Interviewer: Which surface of the target does this binder cover?

Designer: A face of strands and adjoining loops on an acyltransferase from Gammaproteobacteria, where hydrophobic side chains lie beside charged ones. Every structure and outcome here is predicted, and none is measured.

Interviewer: The target sequence is: MKGVNVSNPYNLSVGENSGLGINAYLSCVAEVSIGDRVLMGPDVMIFTSDHNWCGIDKTYFNKGMSEAPVTIEDDVWIGARAIILKGIKVGKGATIAAGSVVTKDVESMSVVGGVPAKFIKYK

The starting design, a helical minibinder of 65 residues, is: MRRELIEHAYKIFKSFSKTKEYTLLDAFIFLINFYNRKIIIYELEEYLYSTGEYDLLDELKKIFA

Predicted structure:
Amino acid sequence: MKGVNVSNPYNLSVGENSGLGINAYLSCVAEVSIGDRVLMGPDVMIFTSDHNWCGIDKTYFNKGMSEAPVTIEDDVWIGARAIILKGIKVGKGATIAAGSVVTKDVESMSVVGGVPAKFIKYK
Amino acid sequence: MRRELIEHAYKIFKSFSKTKEYTLLDAFIFLINFYNRKIIIYELEEYLYSTGEYDLLDELKKIFA
Repeated sequence: MKGVNVSNPYNLSVGENSGLGINAYLSCVAEVSIGDRVLMGPDVMIFTSDHNWCGIDKTYFNKGMSEAPVTIEDDVWIGARAIILKGIKVGKGATIAAGSVVTKDVESMSVVGGVPAKFIKYK
Repeated sequence: MRRELIEHAYKIFKSFSKTKEYTLLDAFIFLINFYNRKIIIYELEEYLYSTGEYDLLDELKKIFA
């Protein structure tokens, strides 16, 4: 199955001419909003909540559970295997390089990449 | 195929170890749980050992032992 996995699909909106990539996984505990003309490579993951880590160490154990929406604006291109974390806004026209882990908002018309994703250039 | 996934997992975990940004640990765990946590951890341990990443290997074992 080339399936897209969407948890809680009532919290997902997808604009016109947009595609979820092969094997995309979208965890929509909070809202995920995808604008128009968004392209995704295969295996993209989007999360809207933290994972609670019991039993690792005191520092990580004290991390609370939280949810925050994700917004992907129009004309964004998301490379294969990119991971987008909770509360992230990806601005209009941005490109996320393949394999990137996005931990902060992405400015419109920018290219970001890496783990964690960093600004590379403006388009 | 599986090599590409292990290398992706390696990059995320190594970046977490360097930066101590726990959002990267979250991303690592989301990735390995989605595919296959046990297999990826096993393969990553072999990868770290074979490449001489012994400190990173110890850290991985501490968290996921």

In the first round, does the binder mutation F34N, in helix 2, affect binding?

Designer: It doesn't appear to in the prediction. Binder Phe34 rests against target Tyr25 and Met45. Asparagine keeps only Met45, while new contacts elsewhere, including hydrogen bonds from binder Asp26 to target His51, may compensate. The starting design remains the current lead.

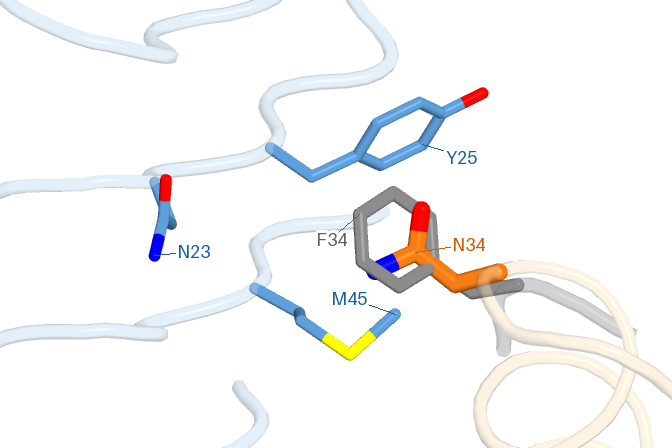
F34N near target Tyr25 and Met45, with the old side chain gray, the new one orange and target residues blue. Each close-up shows one of several predicted models, with close polar atoms joined by dashes; the text goes by what most predictions agree on, which may be fewer bonds.

Interviewer: Do F30L and L31R, in helix 2, sacrifice binding strength?

Designer: No, predicted strength is preserved. Leucine keeps target Phe47 and His51 but loses Asp50 and Leu85. Arginine settles against target Met45 and Ile83, which its predecessor only grazes, and hydrogen-bonds to the Arg81 backbone. Gains and losses may cancel, and neither mutation is kept.

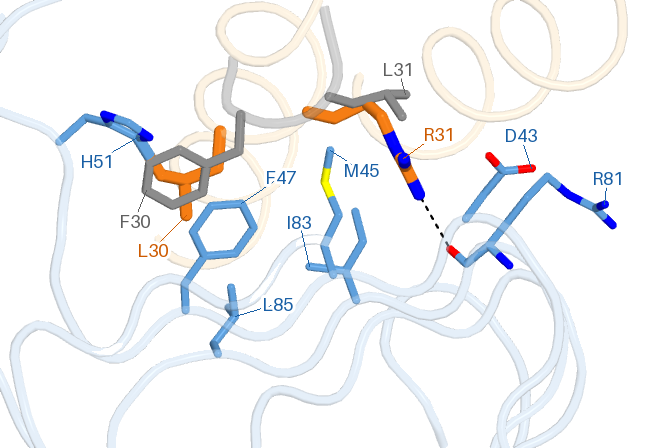
F30L and L31R with target Met45, Phe47, His51 and Arg81.

Interviewer: What do L24F, L25Q and A27F in helix 2, with F64L in helix 4, do to affinity?

Designer: They lower predicted affinity sharply, leaving no reliable binding pose. In the current lead, binder Leu24 meets target Val101 and Pro116, and binder Ala27 meets target Leu85; the other two positions lack steady contacts. Two bulky rings may not fit there, but the mutations can't be separated.

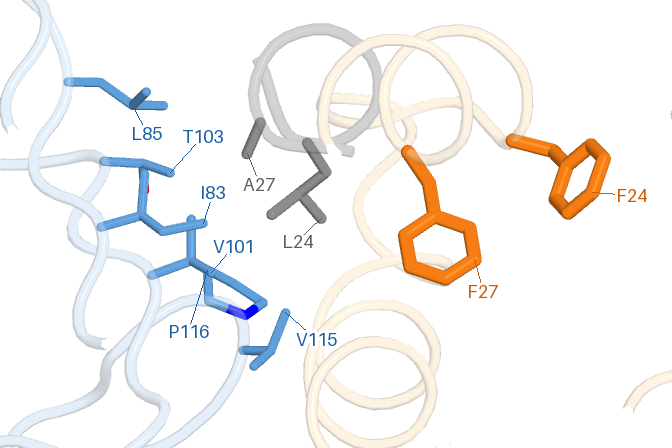
L24F and A27F laid onto the earlier design's pose, near target Leu85, Val101 and Pro116.

Interviewer: Would D26N, in helix 2, be a step backward?

Designer: No, a predicted step forward. Binder Asp26 hydrogen-bonds to target Trp53 and forms a salt bridge with Lys63, but sits near the target's negative Asp50. Neutral asparagine gives up those bonds and hydrogen-bonds to Asp50 itself, plausibly turning repulsion into attraction. This becomes the current lead.

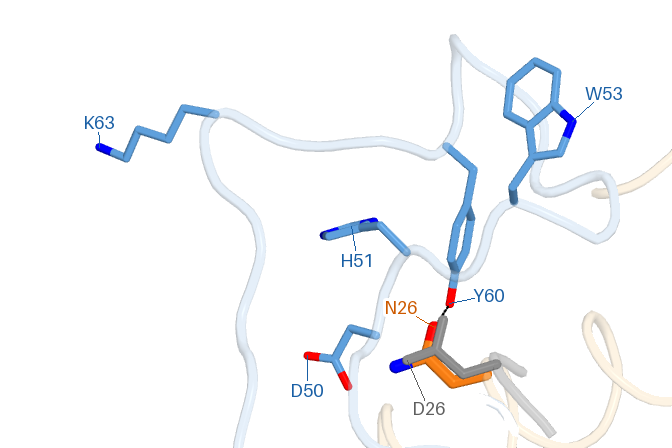
D26N with target Asp50, Trp53 and Lys63.

Interviewer: With F30H and F34Y, does the binder become less sticky?

Designer: No, it is predicted to become much stickier. Like the phenylalanine it replaces, binder His30 lies against target Phe47, but it adds hydrogen bonds to Asp50 and the Ser49 backbone. Binder Tyr34 retains target Tyr25 and Met45. A polar ring seems suited to that partly polar site at position 30, though the credit belongs to the pair. Both join the current lead.

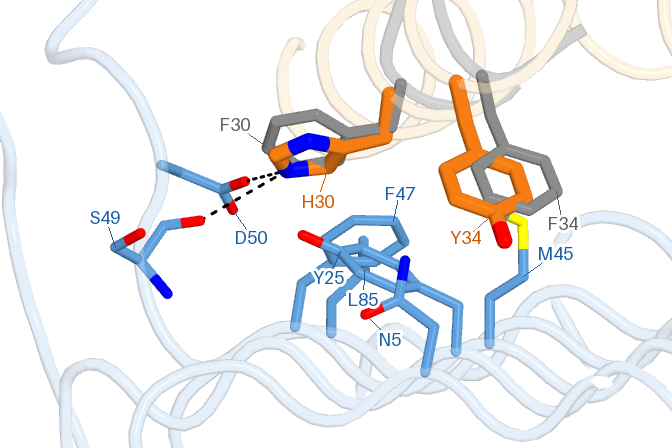
F30H and F34Y with target Tyr25, Met45, Phe47, Ser49 and Asp50.

Interviewer: Do H8F and I12L in helix 1, with L25P and I29T in helix 2, affect binding?

Designer: They seem to: computed binding weakens greatly, and the binder's placement becomes uncertain. In the current lead, binder His8 touches target Arg81 and Ile83 and hydrogen-bonds to the Gly99 backbone. Binder Ile12 covers target Val101 and Val115, while binder Leu25 and Ile29 meet target Trp53. Proline could disrupt the helix, but any of the four may contribute.

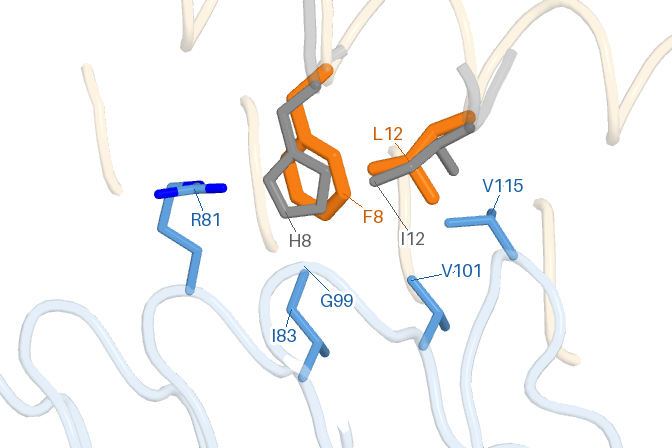
H8F and I12L near target Arg81, Gly99, Val101 and Val115.

Interviewer: Does I29V sacrifice binding strength?

Designer: No, modelled strength holds. Valine is one carbon smaller than isoleucine yet still reaches target Trp53, so that carbon seems dispensable. The current lead stays.

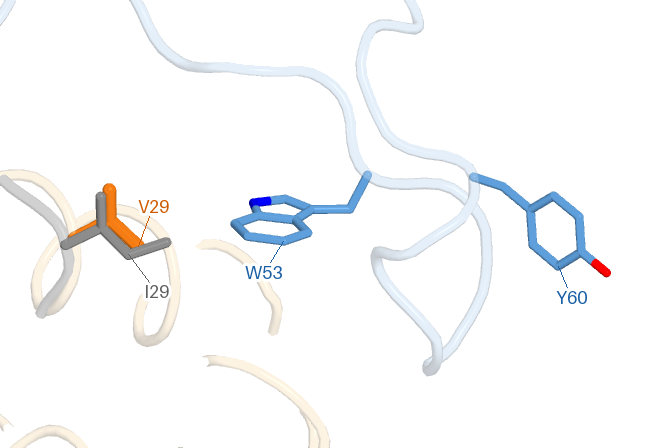
I29V near target Trp53 and Tyr60.

Interviewer: Tell me what H30Y does to affinity.

Designer: It lowers expected affinity a great deal. Tyrosine keeps the contact with target Phe47 and the Ser49 backbone bond, but only presses against Asp50, where histidine forms a hydrogen bond. The lost bond or the larger ring may be responsible, and new contacts with target Gly55 and Tyr60 elsewhere don't make up for it.

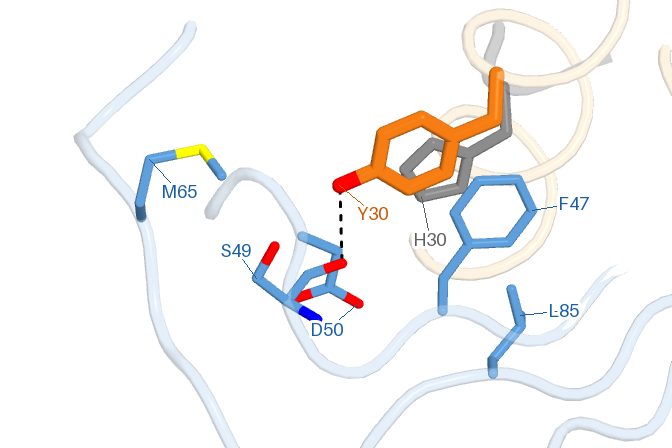
H30Y with target Phe47, Ser49 and Asp50.

Interviewer: Would N26R with Y34M be a step backward?

Designer: Yes, predicted binding worsens greatly. In the current lead, binder Asn26 hydrogen-bonds to target Trp53 and the His51 backbone. Arginine loses both bonds, lying against target Asp50 and Phe61 without a salt bridge. Methionine keeps target Tyr25 and Met45 and adds Phe47. The missing bonds are a plausible cause, though neither mutation is isolated.

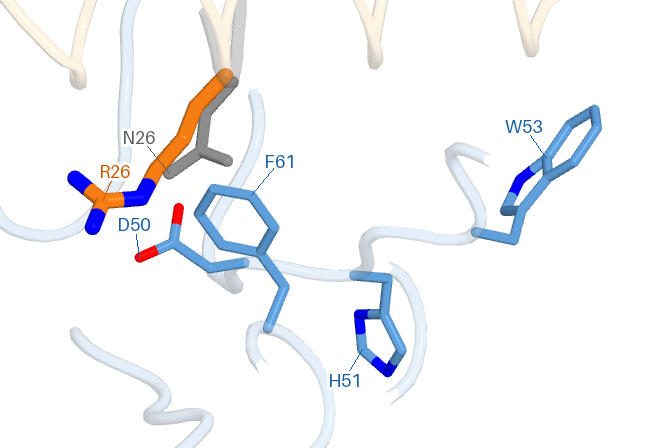
N26R with target Asp50, His51, Trp53 and Phe61.

Interviewer: Does R37F, in helix 3, make the binder less sticky?

Designer: Yes, less sticky in the prediction. Neither side chain has a lasting contact with the target, so the contacts don't explain this loss.

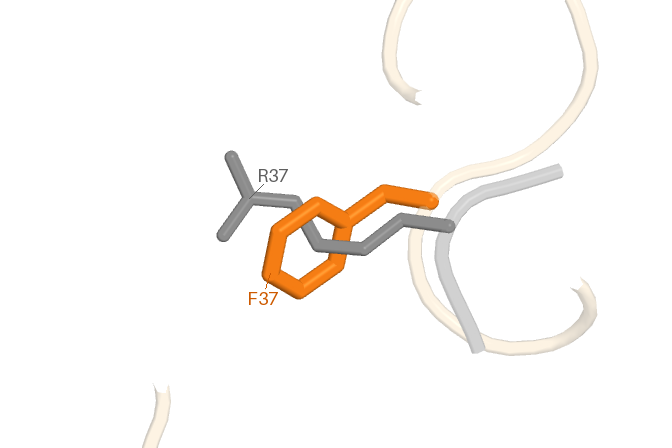
R37F, with no target residue close enough to be drawn.

Interviewer: Tell me whether A27G affects binding.

Designer: It seems to: modelled binding weakens. The methyl group of binder Ala27 sits against target Leu85, whereas glycine only brushes Ile83 and Leu85. Removing it probably leaves a gap, and glycine may also loosen the helix.

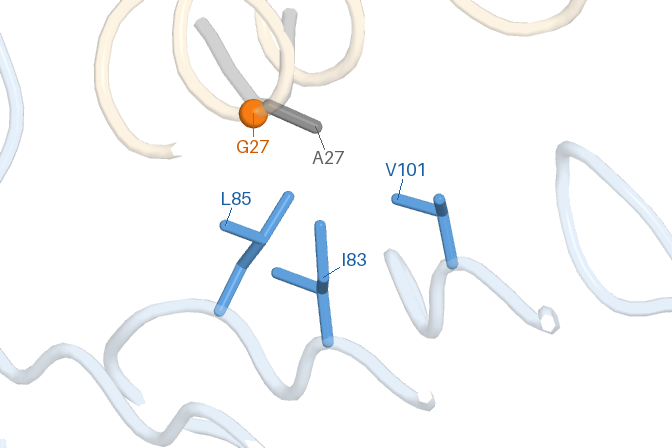
A27G near target Ile83 and Leu85.

Interviewer: Do Y22D and N33D, in helix 2, cost binding strength?

Designer: No, predicted strength is about the same. Binder position 22 loses its contact with target Trp53, apparently an expendable one, and position 33 has no steady partner either way. Neither mutation is adopted in this round.

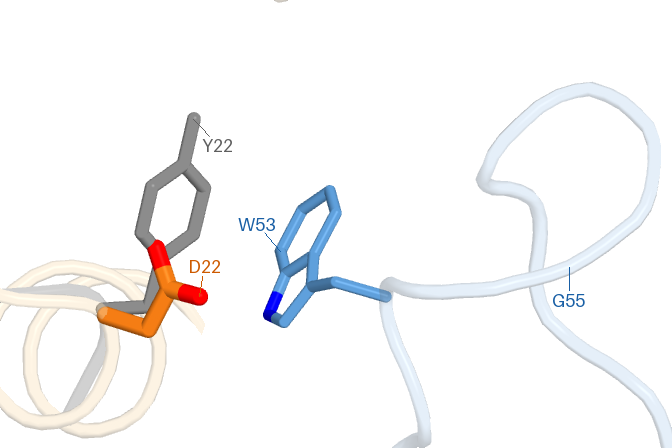
Y22D near target Trp53 and Gly55.

Interviewer: What do I12V and H30T do to affinity?

Designer: They lower computed affinity steeply. Binder Val12 keeps target Val115 but loses Val101. Binder Thr30 still touches target Phe47 but lacks histidine's hydrogen bonds to Ser49 and Asp50. Both side chains may be too short, and their shares of the loss are unknown.

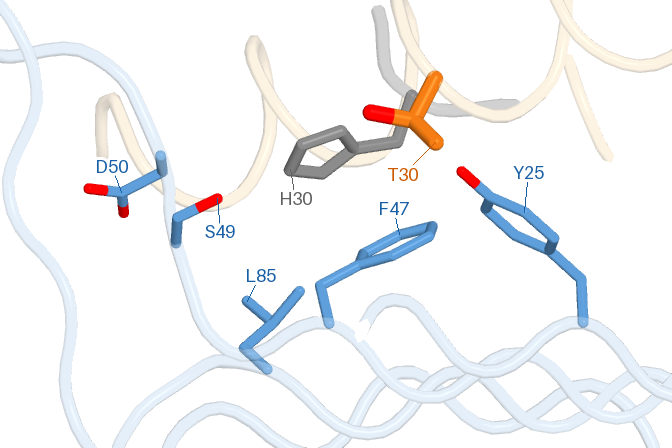
H30T with target Phe47, Ser49 and Asp50.

Interviewer: Would H8Q, with T23D, I29V and N33D in helix 2, set the binder back?

Designer: No, it is a predicted advance. Binder Gln8 hydrogen-bonds to the backbone of target Arg81, replacing histidine's bond to Gly99. Binder Asp23 keeps threonine's contact with target Thr103 and adds Leu85, although it approaches the like-charged Asp50. Binder Val29 no longer holds target Trp53, and binder Asp33 has no steady partner. No single mutation can claim the gain, and all four enter the current lead.

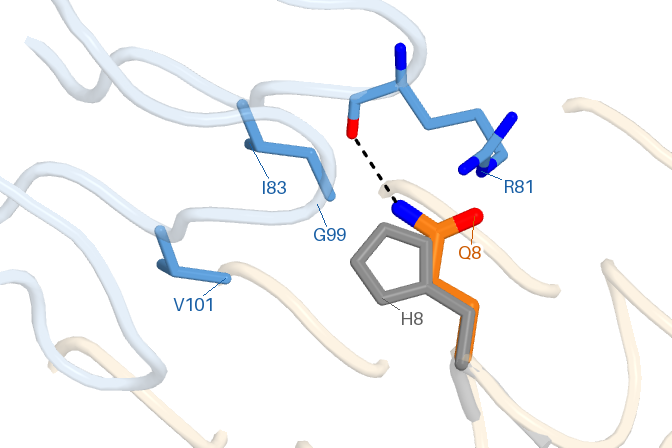
H8Q with target Arg81, Ile83 and Gly99.

Interviewer: With E21D in a loop, plus Y22D, N26D and Y34N, is the binder less sticky?

Designer: Yes, far less by prediction. Binder positions 21 and 22 end up without steady contacts, while binder Asn34 retains target Tyr25 and Met45. Binder Asp26 keeps the backbone bond to target His51, but loses Trp53 and puts negative charge beside Asp50 again. That fits the earlier D26N result, though the other mutations may contribute.

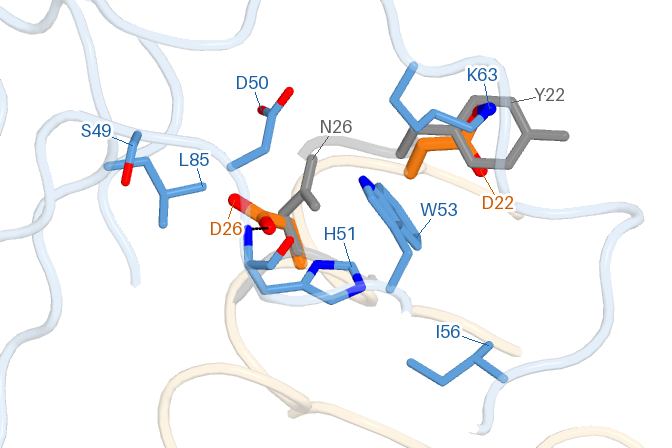
N26D and Y22D with target Asp50, His51 and Trp53.

Interviewer: Does E21D, paired with E59D in helix 4, affect binding?

Designer: It isn't predicted to. Both acidic side chains shorten: binder Asp21 just grazes target Thr103, and binder Asp59 loses target Lys58. New contacts with target Tyr60 elsewhere may offset that. The current lead is unchanged.

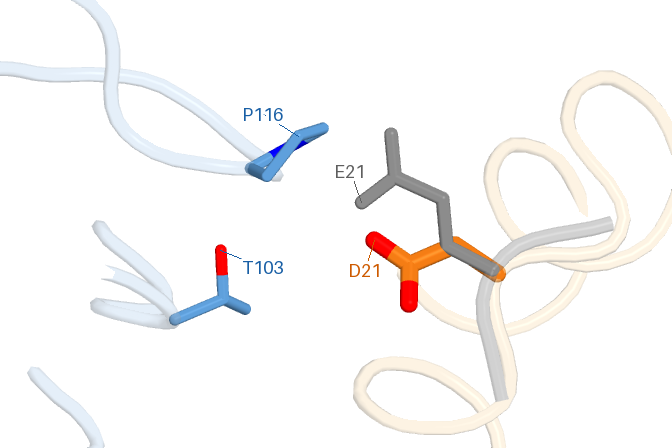
E21D near target Thr103 and Pro116.

Interviewer: Do K11R, in helix 1, and D23I sacrifice strength?

Designer: No, expected strength is preserved. Arginine, like lysine, only skims target Val115. Isoleucine keeps target Leu85 and Thr103 and removes the charge near Asp50, while binder Leu24 loses target Val101. Position 23 apparently doesn't require an acid. Neither mutation is kept.

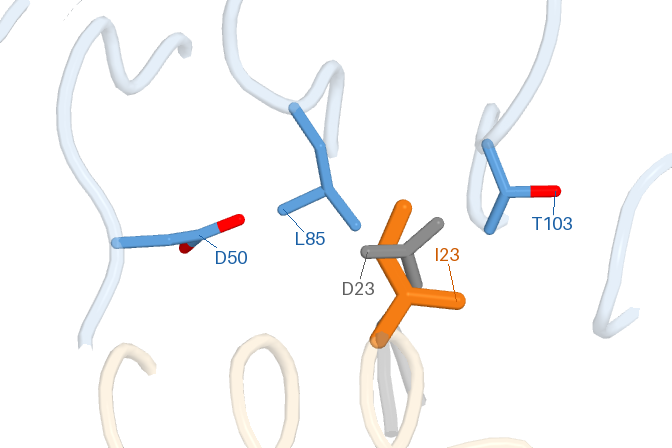
D23I with target Asp50, Leu85 and Thr103.

Interviewer: Which design is best overall?

Designer: The one carrying H8Q, T23D, D26N, I29V, F30H, N33D and F34Y. It is predicted to bind far better than the start, with a confidently modelled interface.

Its sequence is: MRRELIEQAYKIFKSFSKTKEYDLLNAFVHLIDYYNRKIIIYELEEYLYSTGEYDLLDELKKIFA

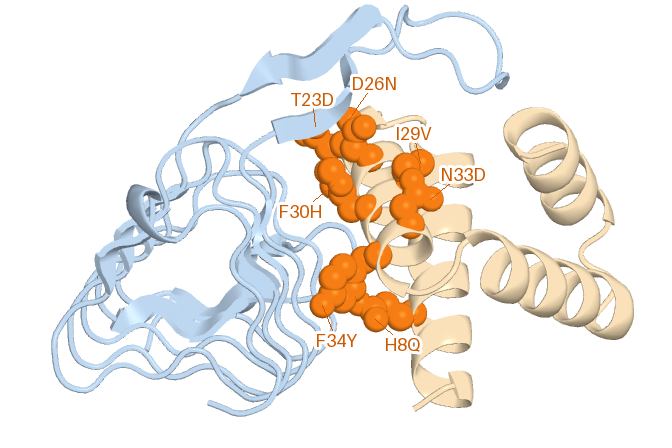
The final complex, target pale blue and binder pale orange, with side chains that differ from the start as orange spheres.

Interviewer: What does this target want from a binder?

Designer: The predictions favor an interface centered on helix 2, with compact hydrogen-bonding side chains around target Asp50. That means asparagine at binder position 26, bonding to target His51 and Trp53, and histidine at 30, resting on target Phe47 and bonding to the Ser49 backbone.

Around them, the favored design keeps hydrophobic contacts: binder Ala27 on target Leu85, binder Leu24 on target Val101 and Pro116, and binder Ile12 on target Val101 and Val115. Binder Tyr34 covers target Tyr25 and Met45, though a ring there isn't shown to be essential. Binder Gln8 and Ser15 add hydrogen bonds to the target's backbone, while positions 22, 23 and 33 look more forgiving.

The predictions argue against aspartate at 26, tyrosine at 30, glycine at 27 and phenylalanine at 37. With less certainty, since these come only in combinations, they also disfavor arginine at 26, threonine at 30, proline at 25 and bulky rings at 24 and 27.